How a two-helix binder meets GMP synthase, one variant at a time

Here is our target, the glutamine amidotransferase type-1 domain of GMP synthase from Thermosipho africanus: TVVVLDYGSQYTQLIVRRVREKGYYAELLPWDASKEEVQNLNPAAIILSGGPASVFEKDAPFVPDYILELNIPILGICYGLQSLVHKFGGIVEKSPKREFGHAVLKVKDDPLFEGLPKEFDVWMSHSDRVEKLPEGFLVIGESENSPYAAIRNKDGTIYGVQFHPEVTHTSFGDKILENFVSKVAKMEKN
And here is the 66-residue minibinder we start from: QLERLLEEIEDMIDREFDRAMDAFFDLYDNNPGLDQDFQEDLWEFIFRIYDRGMRALDELRRAARQ

Folding the sequences together gives this model.
Amino acid sequence: TVVVLDYGSQYTQLIVRRVREKGYYAELLPWDASKEEVQNLNPAAIILSGGPASVFEKDAPFVPDYILELNIPILGICYGLQSLVHKFGGIVEKSPKREFGHAVLKVKDDPLFEGLPKEFDVWMSHSDRVEKLPEGFLVIGESENSPYAAIRNKDGTIYGVQFHPEVTHTSFGDKILENFVSKVAKMEKN
Amino acid sequence: QLERLLEEIEDMIDREFDRAMDAFFDLYDNNPGLDQDFQEDLWEFIFRIYDRGMRALDELRRAARQ
């Protein structure tokens, strides 16, 4: 089962729908769900949704320690990416320019982008961006206003994207989500 | 019978959301001078309807399983 943790984004239900459309079980839980609640779903992968908060704010939602201790693949989307970066000691700041709309993503070879062109359109909707990667993370995609638009850790088990793969104006967004669950998380369909 | 009805409602919500998003993207693509704050408000409105509808449906499904 893919467990989608809800960080408050209105897009969270669409993430669940997109994963289910590819033939994978997906369930939604609050970001602060207990370890027991998450483990009861037998998760094979975790997706962290976007959300309205900024990681540098007091009481911002965070990545619970137990999620990292599950040792299963994690994908952070938008705020979820930023929360992972913050958790691991990177820097997230308010972007000089709010992004809303199309951007061109330039990608490197990686399982997340298997079968995709080197450049394609993605949909951005964010006010904050990653300014400094945590130690042990690599850039796997960049855009003009988001130099760290897609990243992963060295082991290829923790991924983050600044764009919204769940939205149809992200070219190949459905394939990116499928690559995460099938190539990174090694999940079977149905 | 109940599961089939809940599934039909879900399909309806999904189809109407897809239609609204298609219309939004057509507006976006064909109106490059449109105010960005307005576009973001419309975008947020469409997603709010979808999110609230789907969460309500999930609550009904939980109730039906009890």

The site on the target is a patch built around the helix from Tyr11 to Arg18, with Arg17 and Arg18 supplying positive charge. Beside it lie the loop residues Ser9 and Gln10, a ridge at Arg98, Phe100 and Gly101, the strand residues Asp6, Leu28, His102 and Trp123, and the loop Val167 to His169. The binder lays two helices across this patch. Every structure and every outcome I describe is computed, not measured, so whether any of these designs really binds is unknown. Each variant is compared with the current lead, and an edit carries forward only when its variant takes the lead.

We begin with p.Trp43Asp/Met54Ile, both in the binder's second helix. Trp43 hydrogen-bonds to the target's Tyr11 and lies against Tyr11, Phe100, Trp123 and Val167. Met54 packs against Gln13. Predicted effect on the binder's hold on the target: much tighter. This variant becomes the current lead. Asp43 hydrogen-bonds to Gln10 and Tyr11 while still touching Tyr11 and Phe100, and Ile54 keeps Gln13. Perhaps a small, polar side chain suits the Gln10 and Tyr11 edge better than a bulky ring, though the two edits came together.

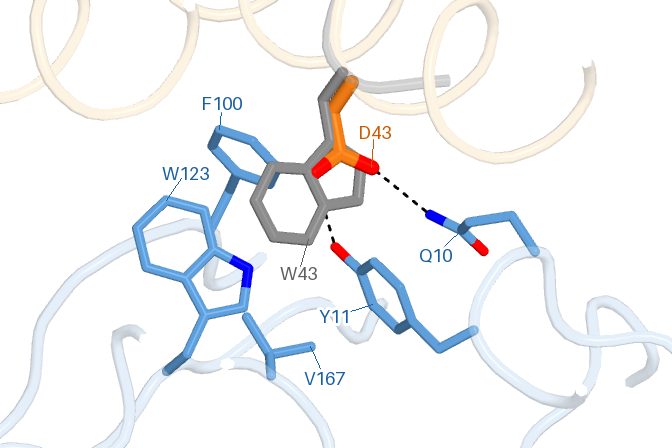
Close-up of p.Trp43Asp, with the old side chain in gray, the new one in orange and target residues Gln10, Tyr11, Phe100, Trp123 and Val167 in blue. The close-ups each come from a single predicted structure, whose polar contacts are dashed; the text follows the consensus of the predictions, so the two can differ.

Next comes p.Met21Glu/Gln39Leu/Arg48Gly. Met21, in the first helix, packs against Thr168. Gln39 only grazes Phe100. Arg48 hydrogen-bonds to the backbone of Gly8 and rests on Gln10. Should the binder carry all three edits, its affinity for the target is predicted to rise, and the variant becomes the current lead. Glu21 forms a salt bridge with Arg18 and hydrogen bonds to Thr168, side chain and backbone both. Gly48 gives up Arg48's hydrogen bond, and Leu39 changes little. The likeliest gain is negative charge meeting Arg18, but nothing here isolates it.

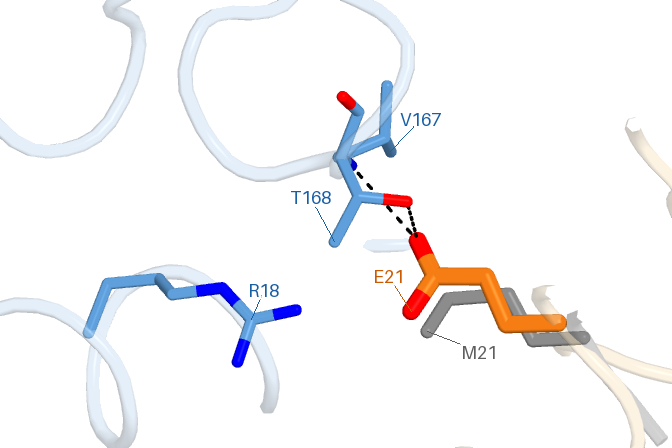
Close-up of p.Met21Glu, with target residues Arg18, Val167 and Thr168.

Now p.Glu3Leu/Arg61Tyr. Glu3 sits near the start of the first helix and Arg61 far along the second, and neither has a steady contact with the target. Carrying these edits, the binder forms an interaction predicted to match that of the current lead, which stays in place. Leu3 and Tyr61 find no steady contact either, which fits the flat result.

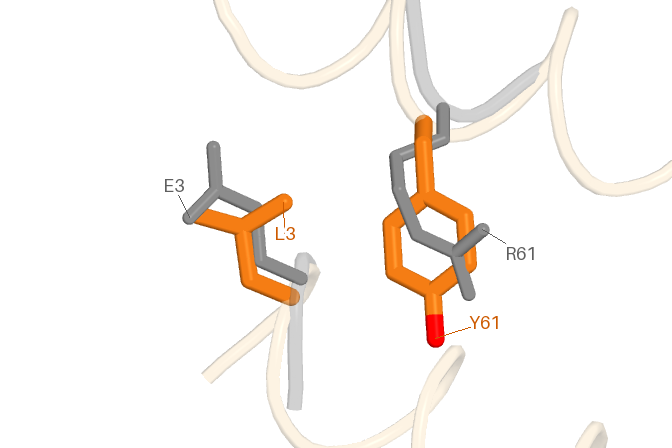
Close-up of p.Glu3Leu and p.Arg61Tyr, with no target residue close enough to be drawn.

The next variant is p.Glu21Val/Phe47Leu/Arg55Gly. Glu21 holds Arg18 and Thr168, as we just saw. Phe47 packs on Gln10, Tyr11 and Leu14. Arg55 pairs with Asp6 and covers Gln13. Predicted effect on the binder's hold: much looser, so the lead stands. Val21 barely reaches Thr168, Leu47 no longer packs on Leu14, and Gly55 has no side chain to offer Asp6. Losing two charge pairs at once is a plausible reason, but the share of each edit is unknown.

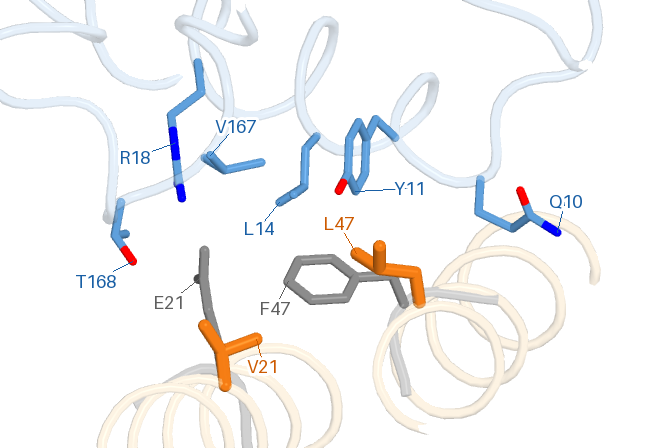
Close-up of p.Phe47Leu and p.Glu21Val, with target residues Gln10, Tyr11, Leu14, Arg18, Val167 and Thr168.

On to p.Gln36Asp/Tyr50Phe. Gln36 lies against Phe100, and Tyr50 against Leu14. Should the binder carry both, its affinity is predicted to fall, and the lead is unchanged. Asp36 loses Phe100 altogether, while Phe50 keeps Leu14 and adds Gln13. That points toward position 36, where a shorter, charged side chain is a poor partner for an aromatic ring, although the edits weren't separated.

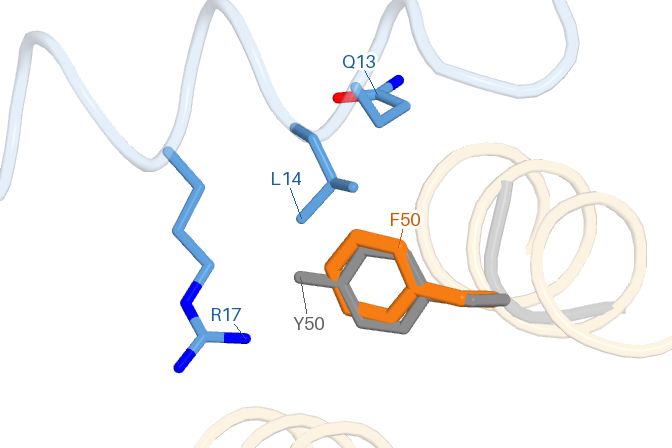
Close-up of p.Tyr50Phe, with target residues Gln13, Leu14 and Arg17.

Then p.Arg4Glu/Arg19Ala/Asp22Ala/Ala63Arg. The first three residues are in the first helix and the fourth is near the end of the second. None has a steady contact with the target. Carrying the four edits, the binder forms an interaction predicted to be stronger than that of the current lead, and this variant takes over. Yet the new residues don't touch the target steadily either. The contacts don't explain the gain, so we shouldn't credit any one edit.

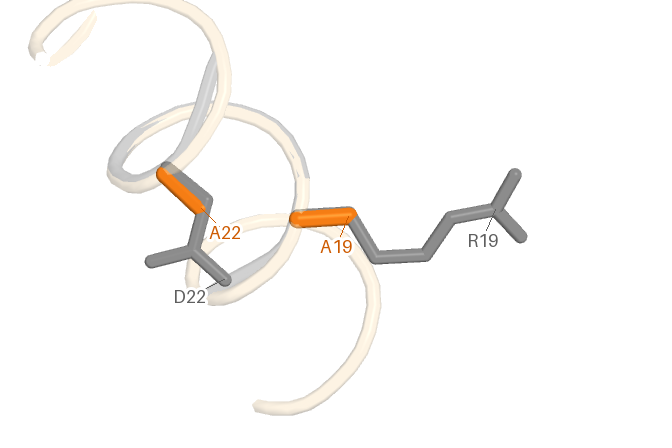
Close-up of p.Asp22Ala and p.Arg19Ala, with no target residue close enough to be drawn.

Consider p.Glu44Asn/Asp58Asn, two edits that each swap an acid for an amide. Glu44 just brushes Gln10, and Asp58 just brushes Gln13. Predicted effect on the binder's hold: neither tighter nor looser. The lead stays. Asn44 does gain a hydrogen bond to Gln10, while Asn58 still only brushes Gln13. One extra polar contact at this edge may simply count for little.

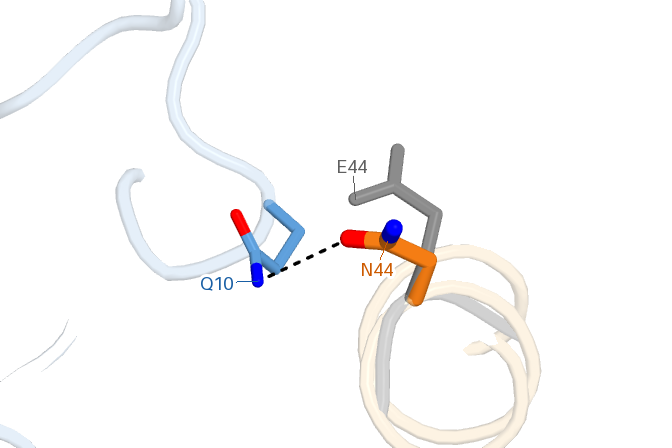
Close-up of p.Glu44Asn, with target residue Gln10.

With p.Leu5Ile/Asp58Asn/Leu60Ala, Leu5 and Leu60 have no steady contact with the target, and Asp58 has its light touch on Gln13. Should the binder carry these edits, its affinity is expected to hold steady, and the lead remains. The edited positions contact the target no more than before. Nearby, Tyr50 picks up Gln13 while Asp51 loses Gln10 and its bond to the Gln13 backbone, changes that may offset each other.

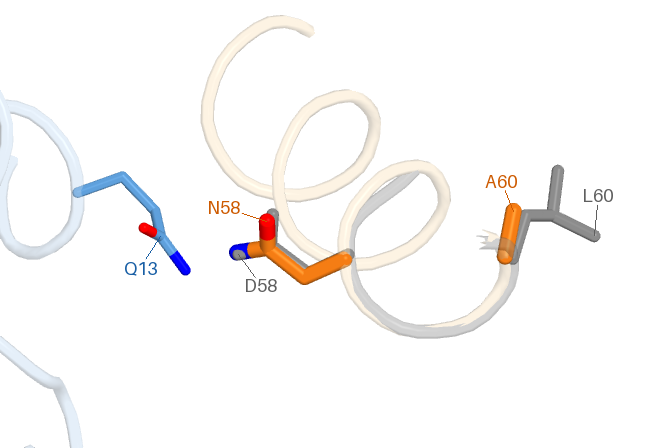
Close-up of p.Asp58Asn and p.Leu60Ala, with target residue Gln13.

Next, p.Asp14Gln/Glu40Asn/Tyr50His. Asp14 forms a salt bridge with Arg17, Glu40 forms one with Arg98 and packs on Phe100, and Tyr50 covers Leu14. Carrying these edits, the binder forms an interaction predicted to be weaker than that of the current lead, which stays. Gln14 still hydrogen-bonds to Arg17, Asn40 still packs on Arg98 and Phe100, and His50 still covers Leu14. What disappears is the negative charge opposite two arginines, a likely cause.

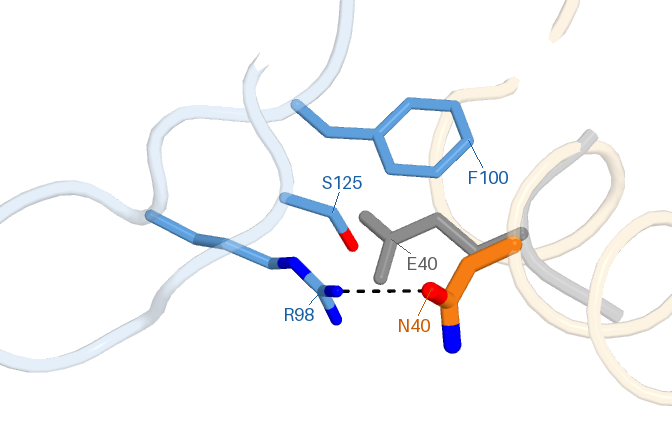
Close-up of p.Glu40Asn, with target residues Arg98, Phe100 and Ser125.

Now p.Asp14Glu/Glu21Gln/Tyr28Val/Ile54Phe. Asp14 and Glu21 pair with Arg17 and Arg18, Tyr28 packs on Gly101, His102 and Trp123 and hydrogen-bonds to the His102 backbone, and Ile54 sits on Gln13. Predicted effect on the binder's hold: much looser, and the lead stands. Glu14 keeps its salt bridge and Phe54 adds Arg17. Gln21, however, keeps only a bond to Thr168, and Val28 keeps only Trp123. The losses at 21 and 28 look like the heavier ones.

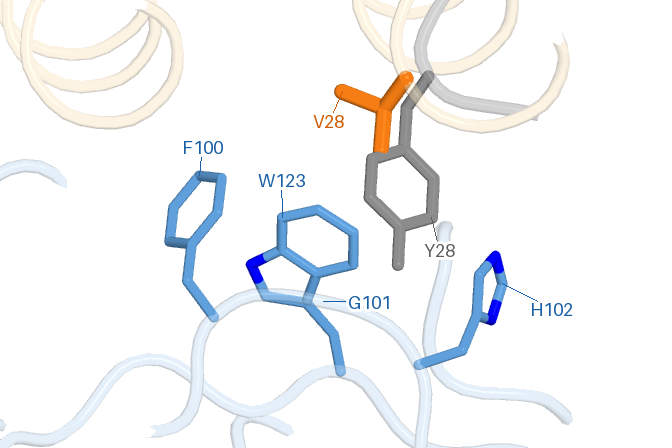
Close-up of p.Tyr28Val, with target residues Phe100, Gly101, His102 and Trp123.

The same region returns in p.Glu21Ala/Phe25Leu/Tyr28Phe. Glu21 and Tyr28 have the contacts just described, and Phe25 packs on Trp123, Val167 and His169. Should the binder carry these edits, its affinity is predicted to fall, leaving the lead as it was. Ala21 touches nothing steadily, Leu25 drops Val167, and Phe28 keeps the packing but not the hydrogen bond. Lost polar contacts at 21 and 28 are the probable reason.

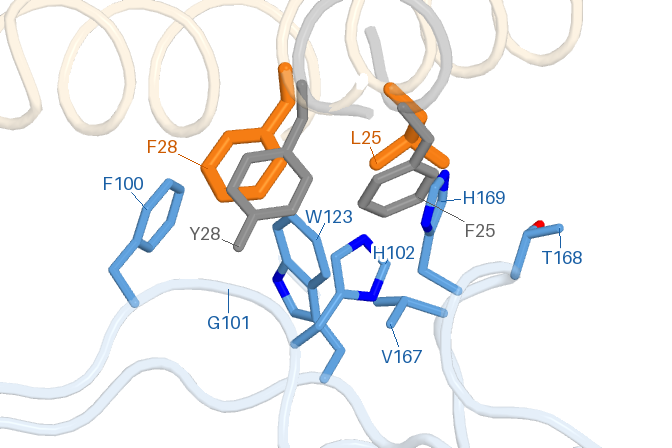
Close-up of p.Tyr28Phe and p.Phe25Leu, with target residues Phe100, Gly101, His102, Trp123, Val167, Thr168 and His169.

With p.Leu5Ile/Arg61Tyr we are away from the target again, and neither old residue has a steady contact. Carrying them, the binder forms an interaction predicted to match that of the current lead, which is kept. Ile5 and Tyr61 make no steady contact. Tyr50 gains a hydrogen bond to Arg17, with no visible benefit.

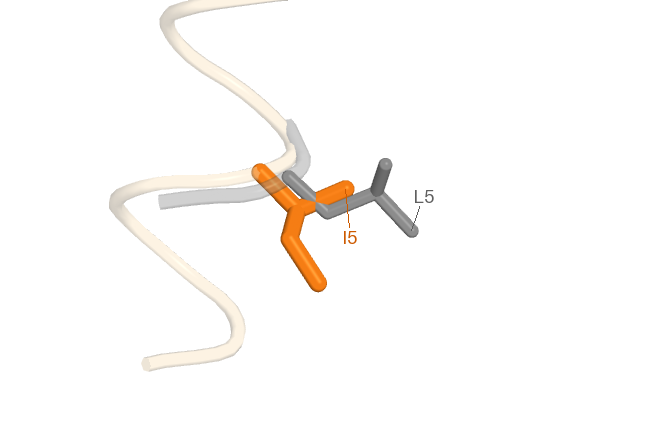
Close-up of p.Leu5Ile, with no target residue close enough to be drawn.

Take p.Tyr28His/Glu44Asn/Asp51Glu. Tyr28 has its packing and backbone bond at His102, Glu44 brushes Gln10, and Asp51 packs on Gln10 and Gln13 and bonds to the Gln13 backbone. Predicted effect on the binder's hold: much looser. The lead is unchanged. His28 keeps only Trp123. Asn44 bonds to Gln10, as it did in a variant that changed nothing. Glu51 keeps its backbone bond but lies close to Asp6, where like charges repel. Positions 28 and 51 are both suspects.

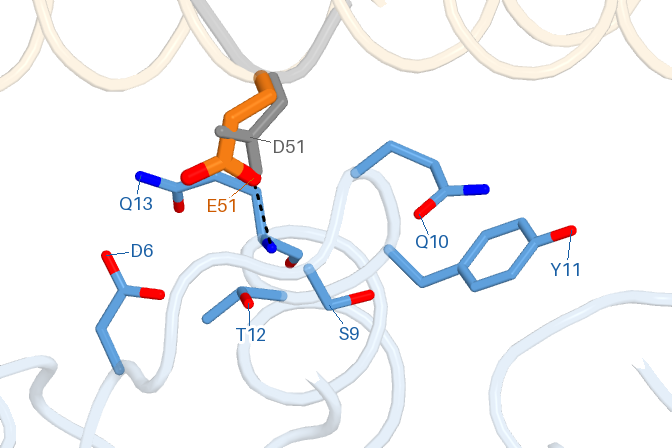
Close-up of p.Asp51Glu, with target residues Asp6, Ser9, Gln10, Tyr11, Thr12 and Gln13.

In p.Phe17Tyr/Gly48Arg, Phe17 packs on Leu14 and Gly48 barely meets Gln10. Should the binder carry both, its affinity is predicted to fall sharply, and the lead holds. Tyr17 still packs on Leu14, and Arg48 bonds to the Gly8 backbone. Meanwhile the unedited Glu21 loses its salt bridge with Arg18 and its bond to the Thr168 backbone. That loss may matter, but the contacts don't show which edit brings it about.

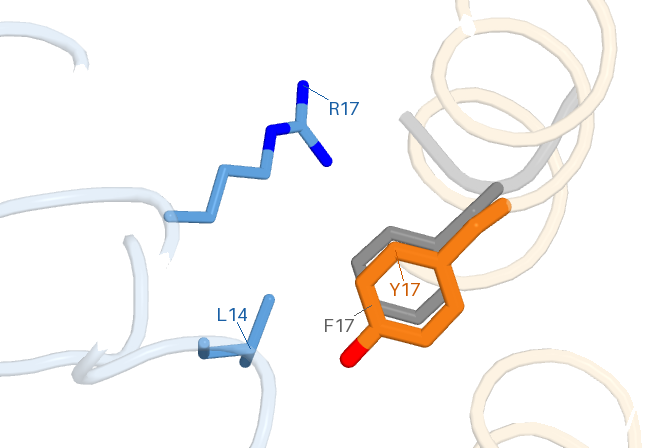
Close-up of p.Phe17Tyr, with target residues Leu14 and Arg17.

Then p.Phe17Val/Glu21Asp, which changes the Leu14 contact and the Arg18 pair together. Carrying these edits, the binder forms an interaction predicted to be weaker than that of the current lead, so the lead stays. Val17 barely touches Arg17 and no longer packs on Leu14. Asp21 keeps a bond to Thr168 but loses Arg18. Both side chains are shorter, which probably costs reach.

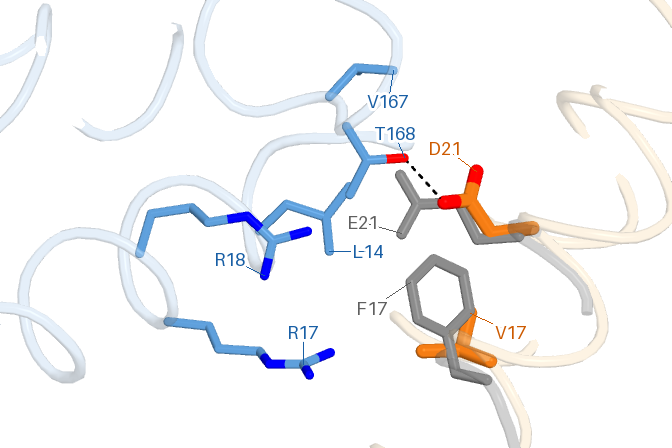
Close-up of p.Glu21Asp and p.Phe17Val, with target residues Leu14, Arg17, Arg18, Val167 and Thr168.

And p.Leu6Glu/Glu21Met/Glu40Trp/Phe47Tyr. Leu6 has no steady target contact, Glu21 and Glu40 pair with Arg18 and Arg98, and Phe47 packs on Gln10, Tyr11 and Leu14. Predicted effect on the binder's hold: much looser, and the lead is retained. Glu6 stays clear of the target, and Tyr47 keeps its packing. Trp40 spreads onto Ser125 and His126 but can't pair with Arg98, and Met21 has no steady contact. Two lost acids opposite arginines are a reasonable explanation.

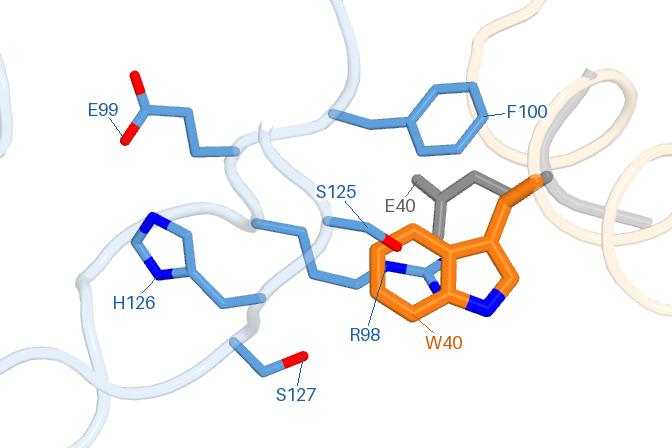
Close-up of p.Glu40Trp, with target residues Arg98, Glu99, Phe100, Ser125, His126 and Ser127.

So the overall best is the variant that brought in p.Arg4Glu/Arg19Ala/Asp22Ala/Ala63Arg, on top of p.Trp43Asp/Met54Ile and p.Met21Glu/Gln39Leu/Arg48Gly. It is predicted to bind far better than the starting design: QLEELLEEIEDMIDREFDAAEAAFFDLYDNNPGLDQDFLEDLDEFIFGIYDRGIRALDELRRRARQ

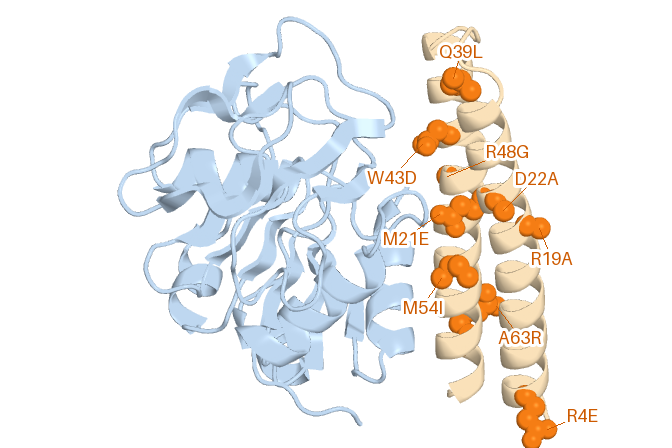
The whole final complex, with the target in pale blue, the binder in pale orange and the side chains that differ from the start as orange spheres.

What does this target want from a binder? The predictions favor acids facing its arginines: Asp14 and Asp18 toward Arg17, Glu21 toward Arg18, Glu40 toward Arg98. Position 21 has the broadest support, since Val, Gln, Ala, Asp and Met there all sit in weaker variants, though always alongside other edits. At 14, Glu keeps the salt bridge, so the poor result of its variant may lie elsewhere.

They also favor Tyr28, which combines an aromatic face with a hydrogen bond to the His102 backbone; Val, Phe and His all appear in weaker variants. Aromatic side chains at 17, 24, 25 and 47 cover Leu14, Trp123 and their neighbors, and Gln36 covers Phe100. Small, polar Asp43 suits Gln10 and Tyr11. At the far end, Asp51 holds the Gln13 backbone, Ile54 packs on Gln13, and Arg55 answers Asp6.

What to avoid, on these predictions, is removing charge opposite an arginine, bringing more negative charge near Asp6, or trimming the side chains that cover the aromatic ridge. Edits at 3, 5, 60 and 61, out of the target's reach, leave the prediction flat, as do those at 44 and 58 on the rim. But the gain from positions 4, 19, 22 and 63 reminds us that contacts don't tell the whole story. Most edits traveled in company, so treat these as leanings to test one at a time.